Interviewer: The site on this transcriptional regulator from Candidatus Marinimicrobia mixes greasy helical surface with lysines and aspartates. How does a nanobody cover the hydrocarbon without leaving charges buried and unpaired?

The target is MKQPRLHPEILTVLSNYSNRTELEDFLLDLLTPNEIVEIGNRWELIKLLVDGVPQRVIAKQLGISLGKISRGARELKYGHDGFKKALQFILTQSKTNPA

The starting nanobody, numbered sequentially along its chain, is QVQLVESGGGLVQPGRSLRLSCAASGYIDNILLQAWYRQAPGKQRELVASITDSGSAFYADSVKGRFTISRDNGKNTVYLQMNSLKPEDTAVYYCNVGLSKYWGQGTQVTVSS

Designer: Every structure and binding outcome here is computed, with nothing measured. At the start, binder L32, L33 and L99 cover a hydrophobic patch formed by target V50, L76, L87 and L91. CDR2 supplies polar contacts, with S50 and S56 hydrogen-bonding to target Q88 and D53 pairing with target K84. Each step mutates the baseline, meaning the best design so far.

Interviewer: What does S50G/V97L do?

Designer: It is expected to hurt badly. Binder S50 in CDR2 bonds to target Q88, while V97 in CDR3 only grazes target D51. The mutant has no reliably predicted pose, so I can't say whether the missing hydroxyl or the larger leucine matters more.

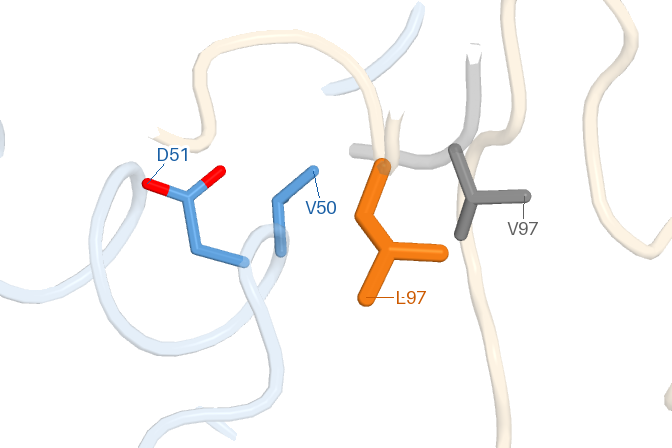
V97L near target V50 and D51, with the old side chain gray, the new one orange and target residues blue. Here and below, any dashes link polar atoms that lie close in one sampled model; the text follows the consensus of the predictions, so the two can differ.

Interviewer: And L32Y, in CDR1?

Designer: Predicted binding is improved, and it becomes the baseline. Tyrosine rests against target V50 and L76 just as leucine does, and binder D53 gains packing against target K84. The broader ring may fill this edge of the patch better, with a hydroxyl suited to its polar surroundings.

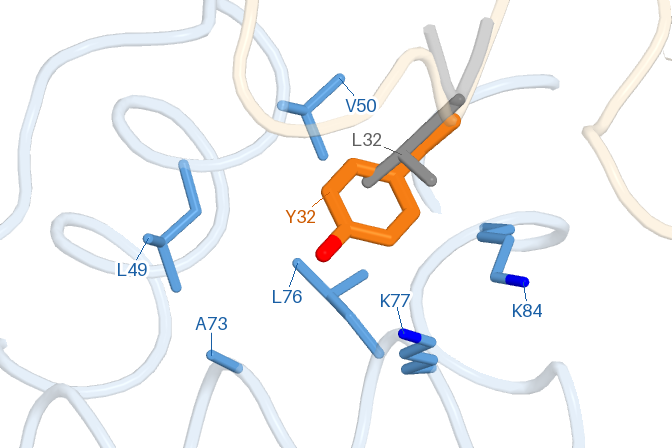
L32Y beside target V50, L76, K77 and K84.

Interviewer: How about I51R/L99Q/S100K?

Designer: That underperforms in silico. Binder positions 51 and 100 hardly reach the target before or after. In CDR3, Q99 keeps the backbone hydrogen bond to target D51 and the contact with L87, but loses leucine's contacts with K47 and V50. A polar amide probably covers that surface poorly, though the added positive charges could also contribute.

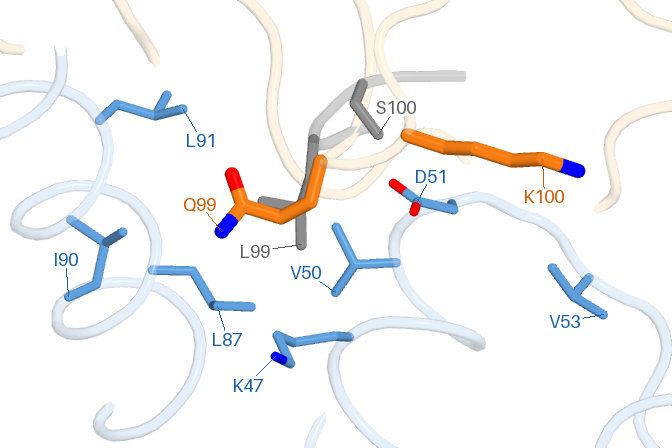
L99Q and S100K near target K47, V50, D51 and L87.

Interviewer: What comes of F58L/S100E?

Designer: The pair is predicted to be beneficial and joins the baseline. In CDR2, L58 lies against target Q88, whereas phenylalanine meets T92. E100 reaches target L91, presumably through its methylene groups, where serine only skims D51. Binder L99 also gains L91, while L33 loses target L87. The improved fit can't be assigned to either mutation alone.

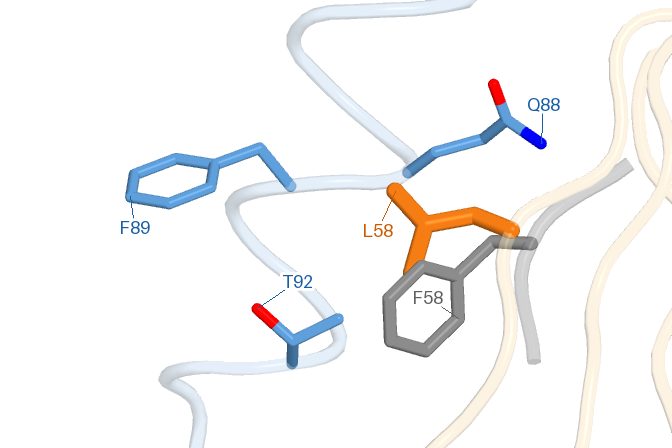
F58L with target Q88, F89 and T92.

Interviewer: What about S50V/S54E, both in CDR2?

Designer: Predicted binding is essentially unchanged, so the baseline stays. V50 on the binder trades a side-chain hydrogen bond to target Q88 for packing and keeps the backbone bond. E54 replaces a hydrogen bond to target D81 with a close approach of like charges. That looks unfavorable, and the contacts don't show why it goes unpunished.

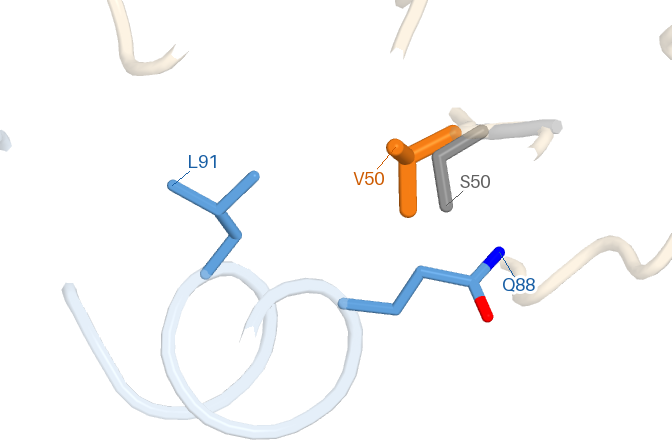
S50V beside target Q88 and L91.

Interviewer: Take Y32W/G98D/L99G.

Designer: It is predicted to be strongly deleterious. The pose shifts, and W32 leaves target L76 for K84, L87 and L91 while keeping V50. Neither D98 nor G99 holds a consistent contact, so binder L99's hydrophobic coverage and its backbone bond to target D51 both vanish. Losing that anchor is a plausible cause, but the other mutations may share responsibility.

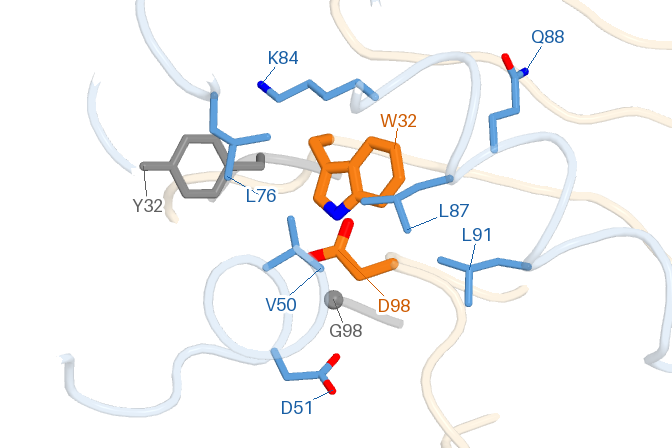
Y32W and G98D with target V50, D51, L76, K84, L87 and L91.

Interviewer: And L58N/E100R?

Designer: That is predicted to be neutral and isn't carried forward. R100 hydrogen-bonds to the target backbone at I90, L91 and Q93, and lies along L91 and K95. Meanwhile N58 all but lets go of target Q88, and binder L99 loses target V50. Gains and losses may cancel.

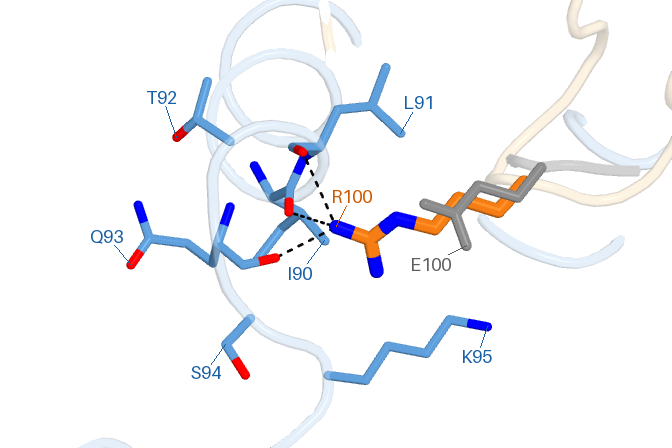
E100R alongside target I90, L91, Q93 and K95.

Interviewer: How does S54P/S56G fare?

Designer: Predicted binding is sharply reduced. Proline cannot make binder S54's hydrogen bond to target D81. G56 keeps the backbone bond to target Q88, but binder D53 loses its salt bridge with target K84. Since E54 also gives up the D81 bond without a net penalty, I suspect a reshaped CDR2 loop and the broken charge pair.

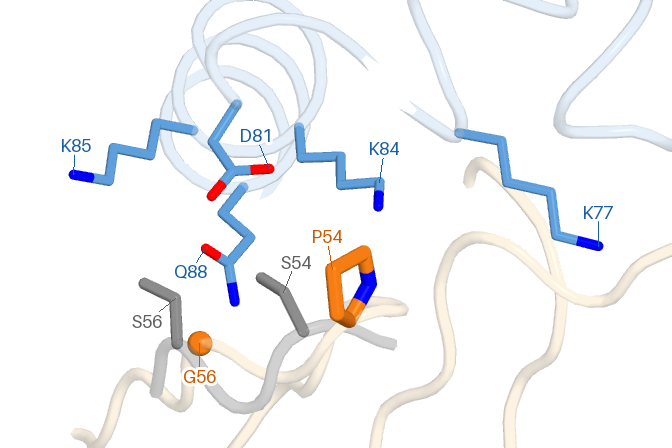
S54P and S56G near target D81, K84, K85 and Q88.

Interviewer: What does D29S do in CDR1?

Designer: It makes no appreciable difference in silico, and D29 stays. Neither side chain engages the target consistently, so removing the charge probably changes little at the interface.

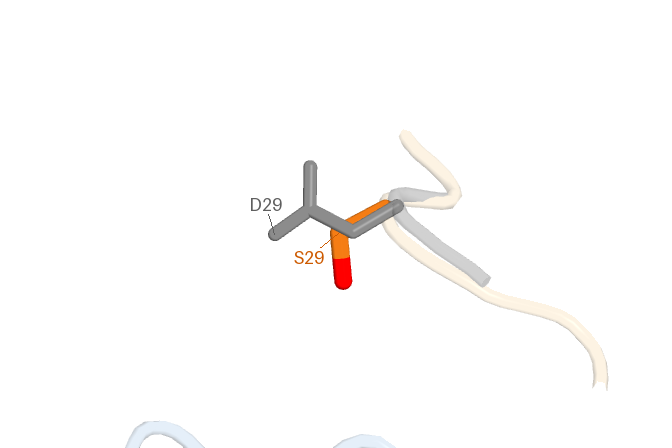
D29S, with no target residue close enough to draw.

Interviewer: What about Q34M/T52S/S56N?

Designer: This outperforms the baseline in silico and replaces it. N56 keeps the backbone bond to target Q88, adds another hydrogen bond to it and leans against K85. The longer amide seems suited to this polar stretch. S52 retains target K84 but gives up Q88, and binder S54 gains a bond to K84. Binder L33 gains target V50 and loses L91. Position 34 stays off the interface, so any effect there is probably indirect. The credit belongs to the set.

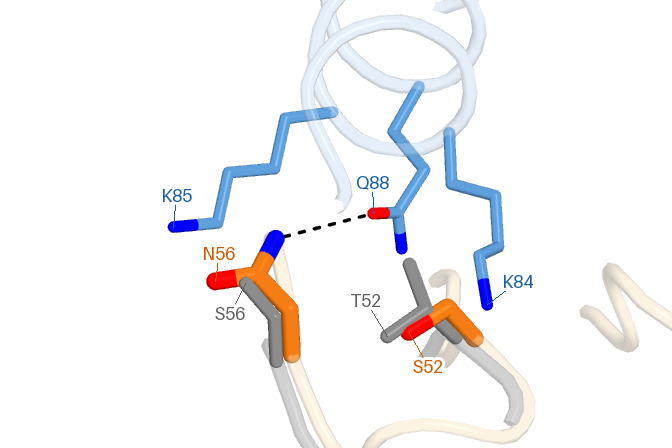
T52S and S56N beside target K84, K85 and Q88.

Interviewer: And D29S on this baseline?

Designer: Again it is predicted to be neutral, and it isn't kept. Binder position 29 still has no lasting partner on the target.

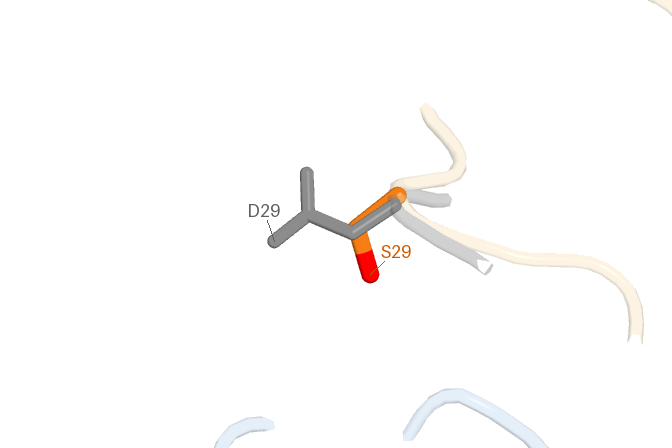
D29S, with no target residue within drawing range.

Interviewer: How about Y32H/N56Y/E100S?

Designer: Those are expected to hurt. By now binder Y32 touches target K77 and K84 as well as V50 and L76, and the smaller histidine loses K77. Y56 swaps asparagine's extra hydrogen bond to target Q88 for packing, and S100 no longer reaches target L91. Binder S54 also loses its bond to K84. Several modest losses may add up.

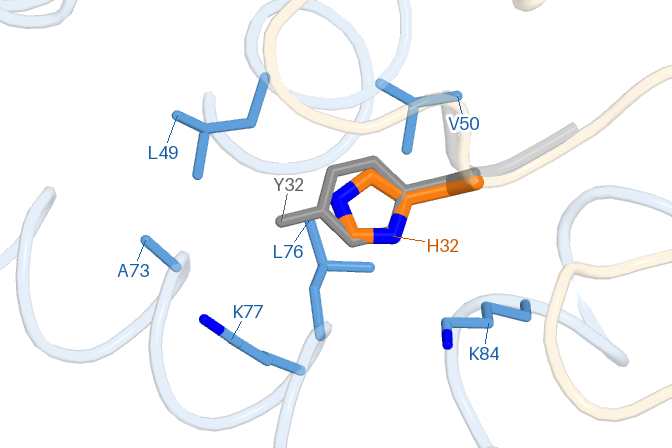
Y32H among target V50, L76, K77 and K84.

Interviewer: What follows from I28V/Y32D/E100S?

Designer: It underperforms heavily in silico. In CDR1, V28 loses isoleucine's contact with target G52. D32 forms a salt bridge with target K84, but loses K77 and puts a carboxylate against V50 and L76. S100 exchanges target L91 for a backbone bond to D51. Stripping water from a charge beside hydrocarbon may cost more than the bridge repays, though that mutation isn't isolated.

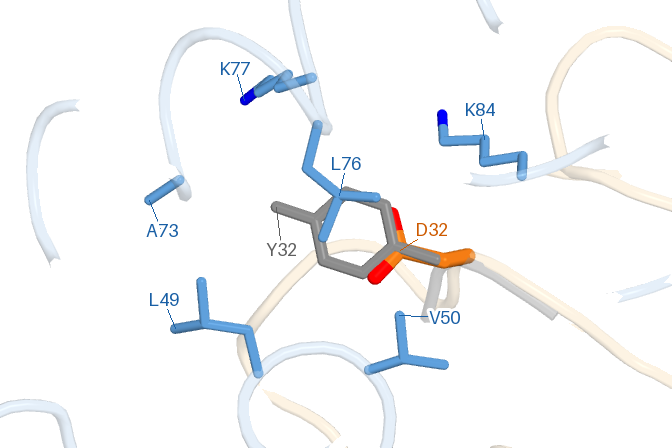
Y32D among target V50, L76, K77 and K84.

Interviewer: And I28Q/D29S?

Designer: Predicted binding is about the same, so the baseline holds. Q28 drops the contact with target G52, S29 just brushes that residue, and binder Y27 gains a bond to the backbone of target D51. This suggests isoleucine's contact is dispensable.

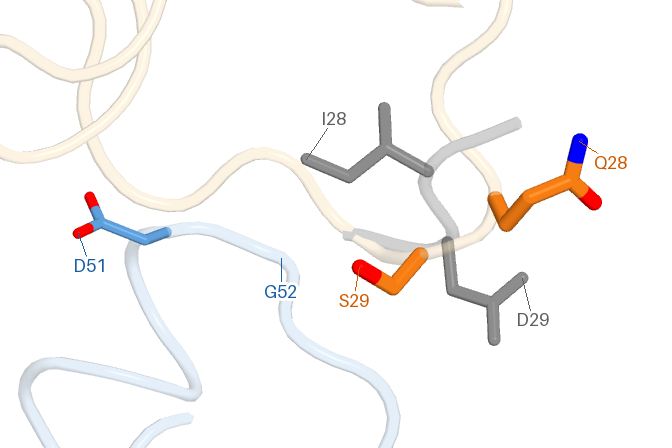
I28Q and D29S near target D51 and G52.

Interviewer: What does G98Y do in CDR3?

Designer: On its own, it is predicted to be highly deleterious. Binder G98 sits just off target V50 and D51. Tyrosine presses against D51 and G52, but binder L99 loses its backbone bond to D51, and S50 loses its backbone bond to target Q88. Glycine probably provides the room or backbone geometry that lets CDR3 settle close.

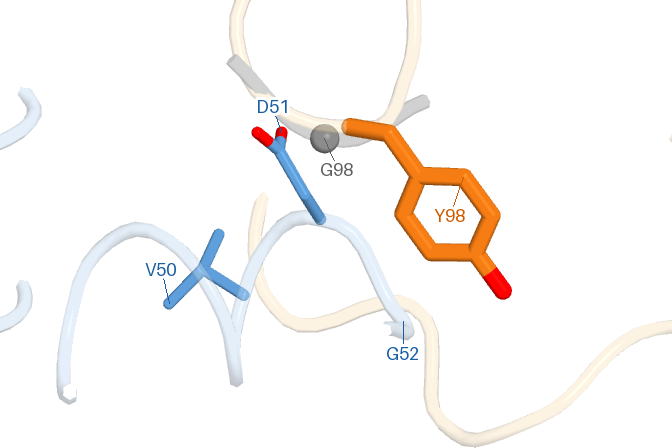
G98Y beside target V50, D51 and G52.

Interviewer: And N30H/S52A/G98E?

Designer: These are expected to hurt substantially. H30 loses a faint contact with target K77, and A52 still meets target K84, although binder S54's bond to that lysine disappears. E98 lies against target V50 and D51, bringing acid next to acid, and binder L99 again loses its backbone bond. The resemblance to G98Y points toward position 98, without clearing the other mutations.

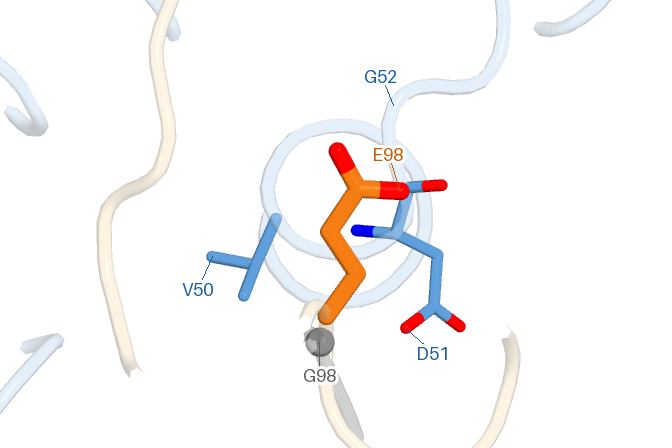
G98E beside target V50, D51 and G52.

Interviewer: Which design comes out best overall?

Designer: The one carrying L32Y/Q34M/T52S/S56N/F58L/S100E. Its predicted binding is greatly improved over the start, and its interface is modelled with confidence.

Its sequence is QVQLVESGGGLVQPGRSLRLSCAASGYIDNIYLMAWYRQAPGKQRELVASISDSGNALYADSVKGRFTISRDNGKNTVYLQMNSLKPEDTAVYYCNVGLEKYWGQGTQVTVSS

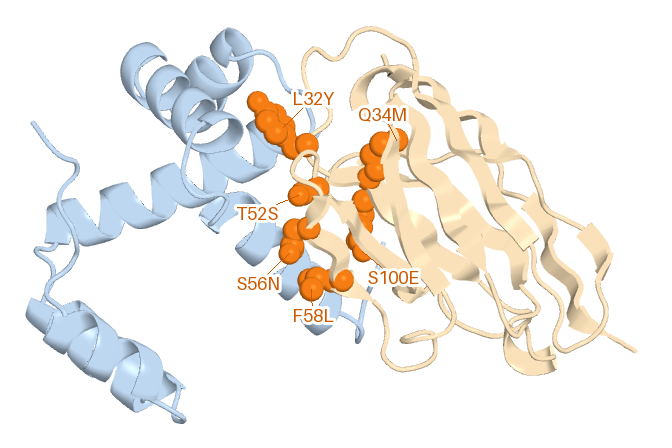
The final complex, with the target pale blue, the binder pale orange and side chains that differ from the start as orange spheres.

Interviewer: So what does this target want from a binder?

Designer: The predictions favor hydrophobic coverage with a polar rim. Binder Y32 supplies an aromatic ring against target V50 and L76, supported by L33. Binder L99 spans target K47, V50, L87 and L91 while its backbone bonds to D51, and it appears to need glycine at 98 beside it. Framework L47 covers target L91 and T92.

In CDR2, they favor an acid at 53 for target K84, and small polar residues such as S50, S54 and N56 around target D81, K84 and Q88. The designs that do best also have leucine at 58 and a side chain at 100 long enough to reach target L91, with either charge apparently tolerated. Binder positions 28 and 29 seem permissive.

The clearest thing to avoid is bulk at 98. With less certainty, because the mutations come in groups, the predictions also disfavor an acid at 32, glutamine or glycine at 99, and proline or glycine substitutions in CDR2.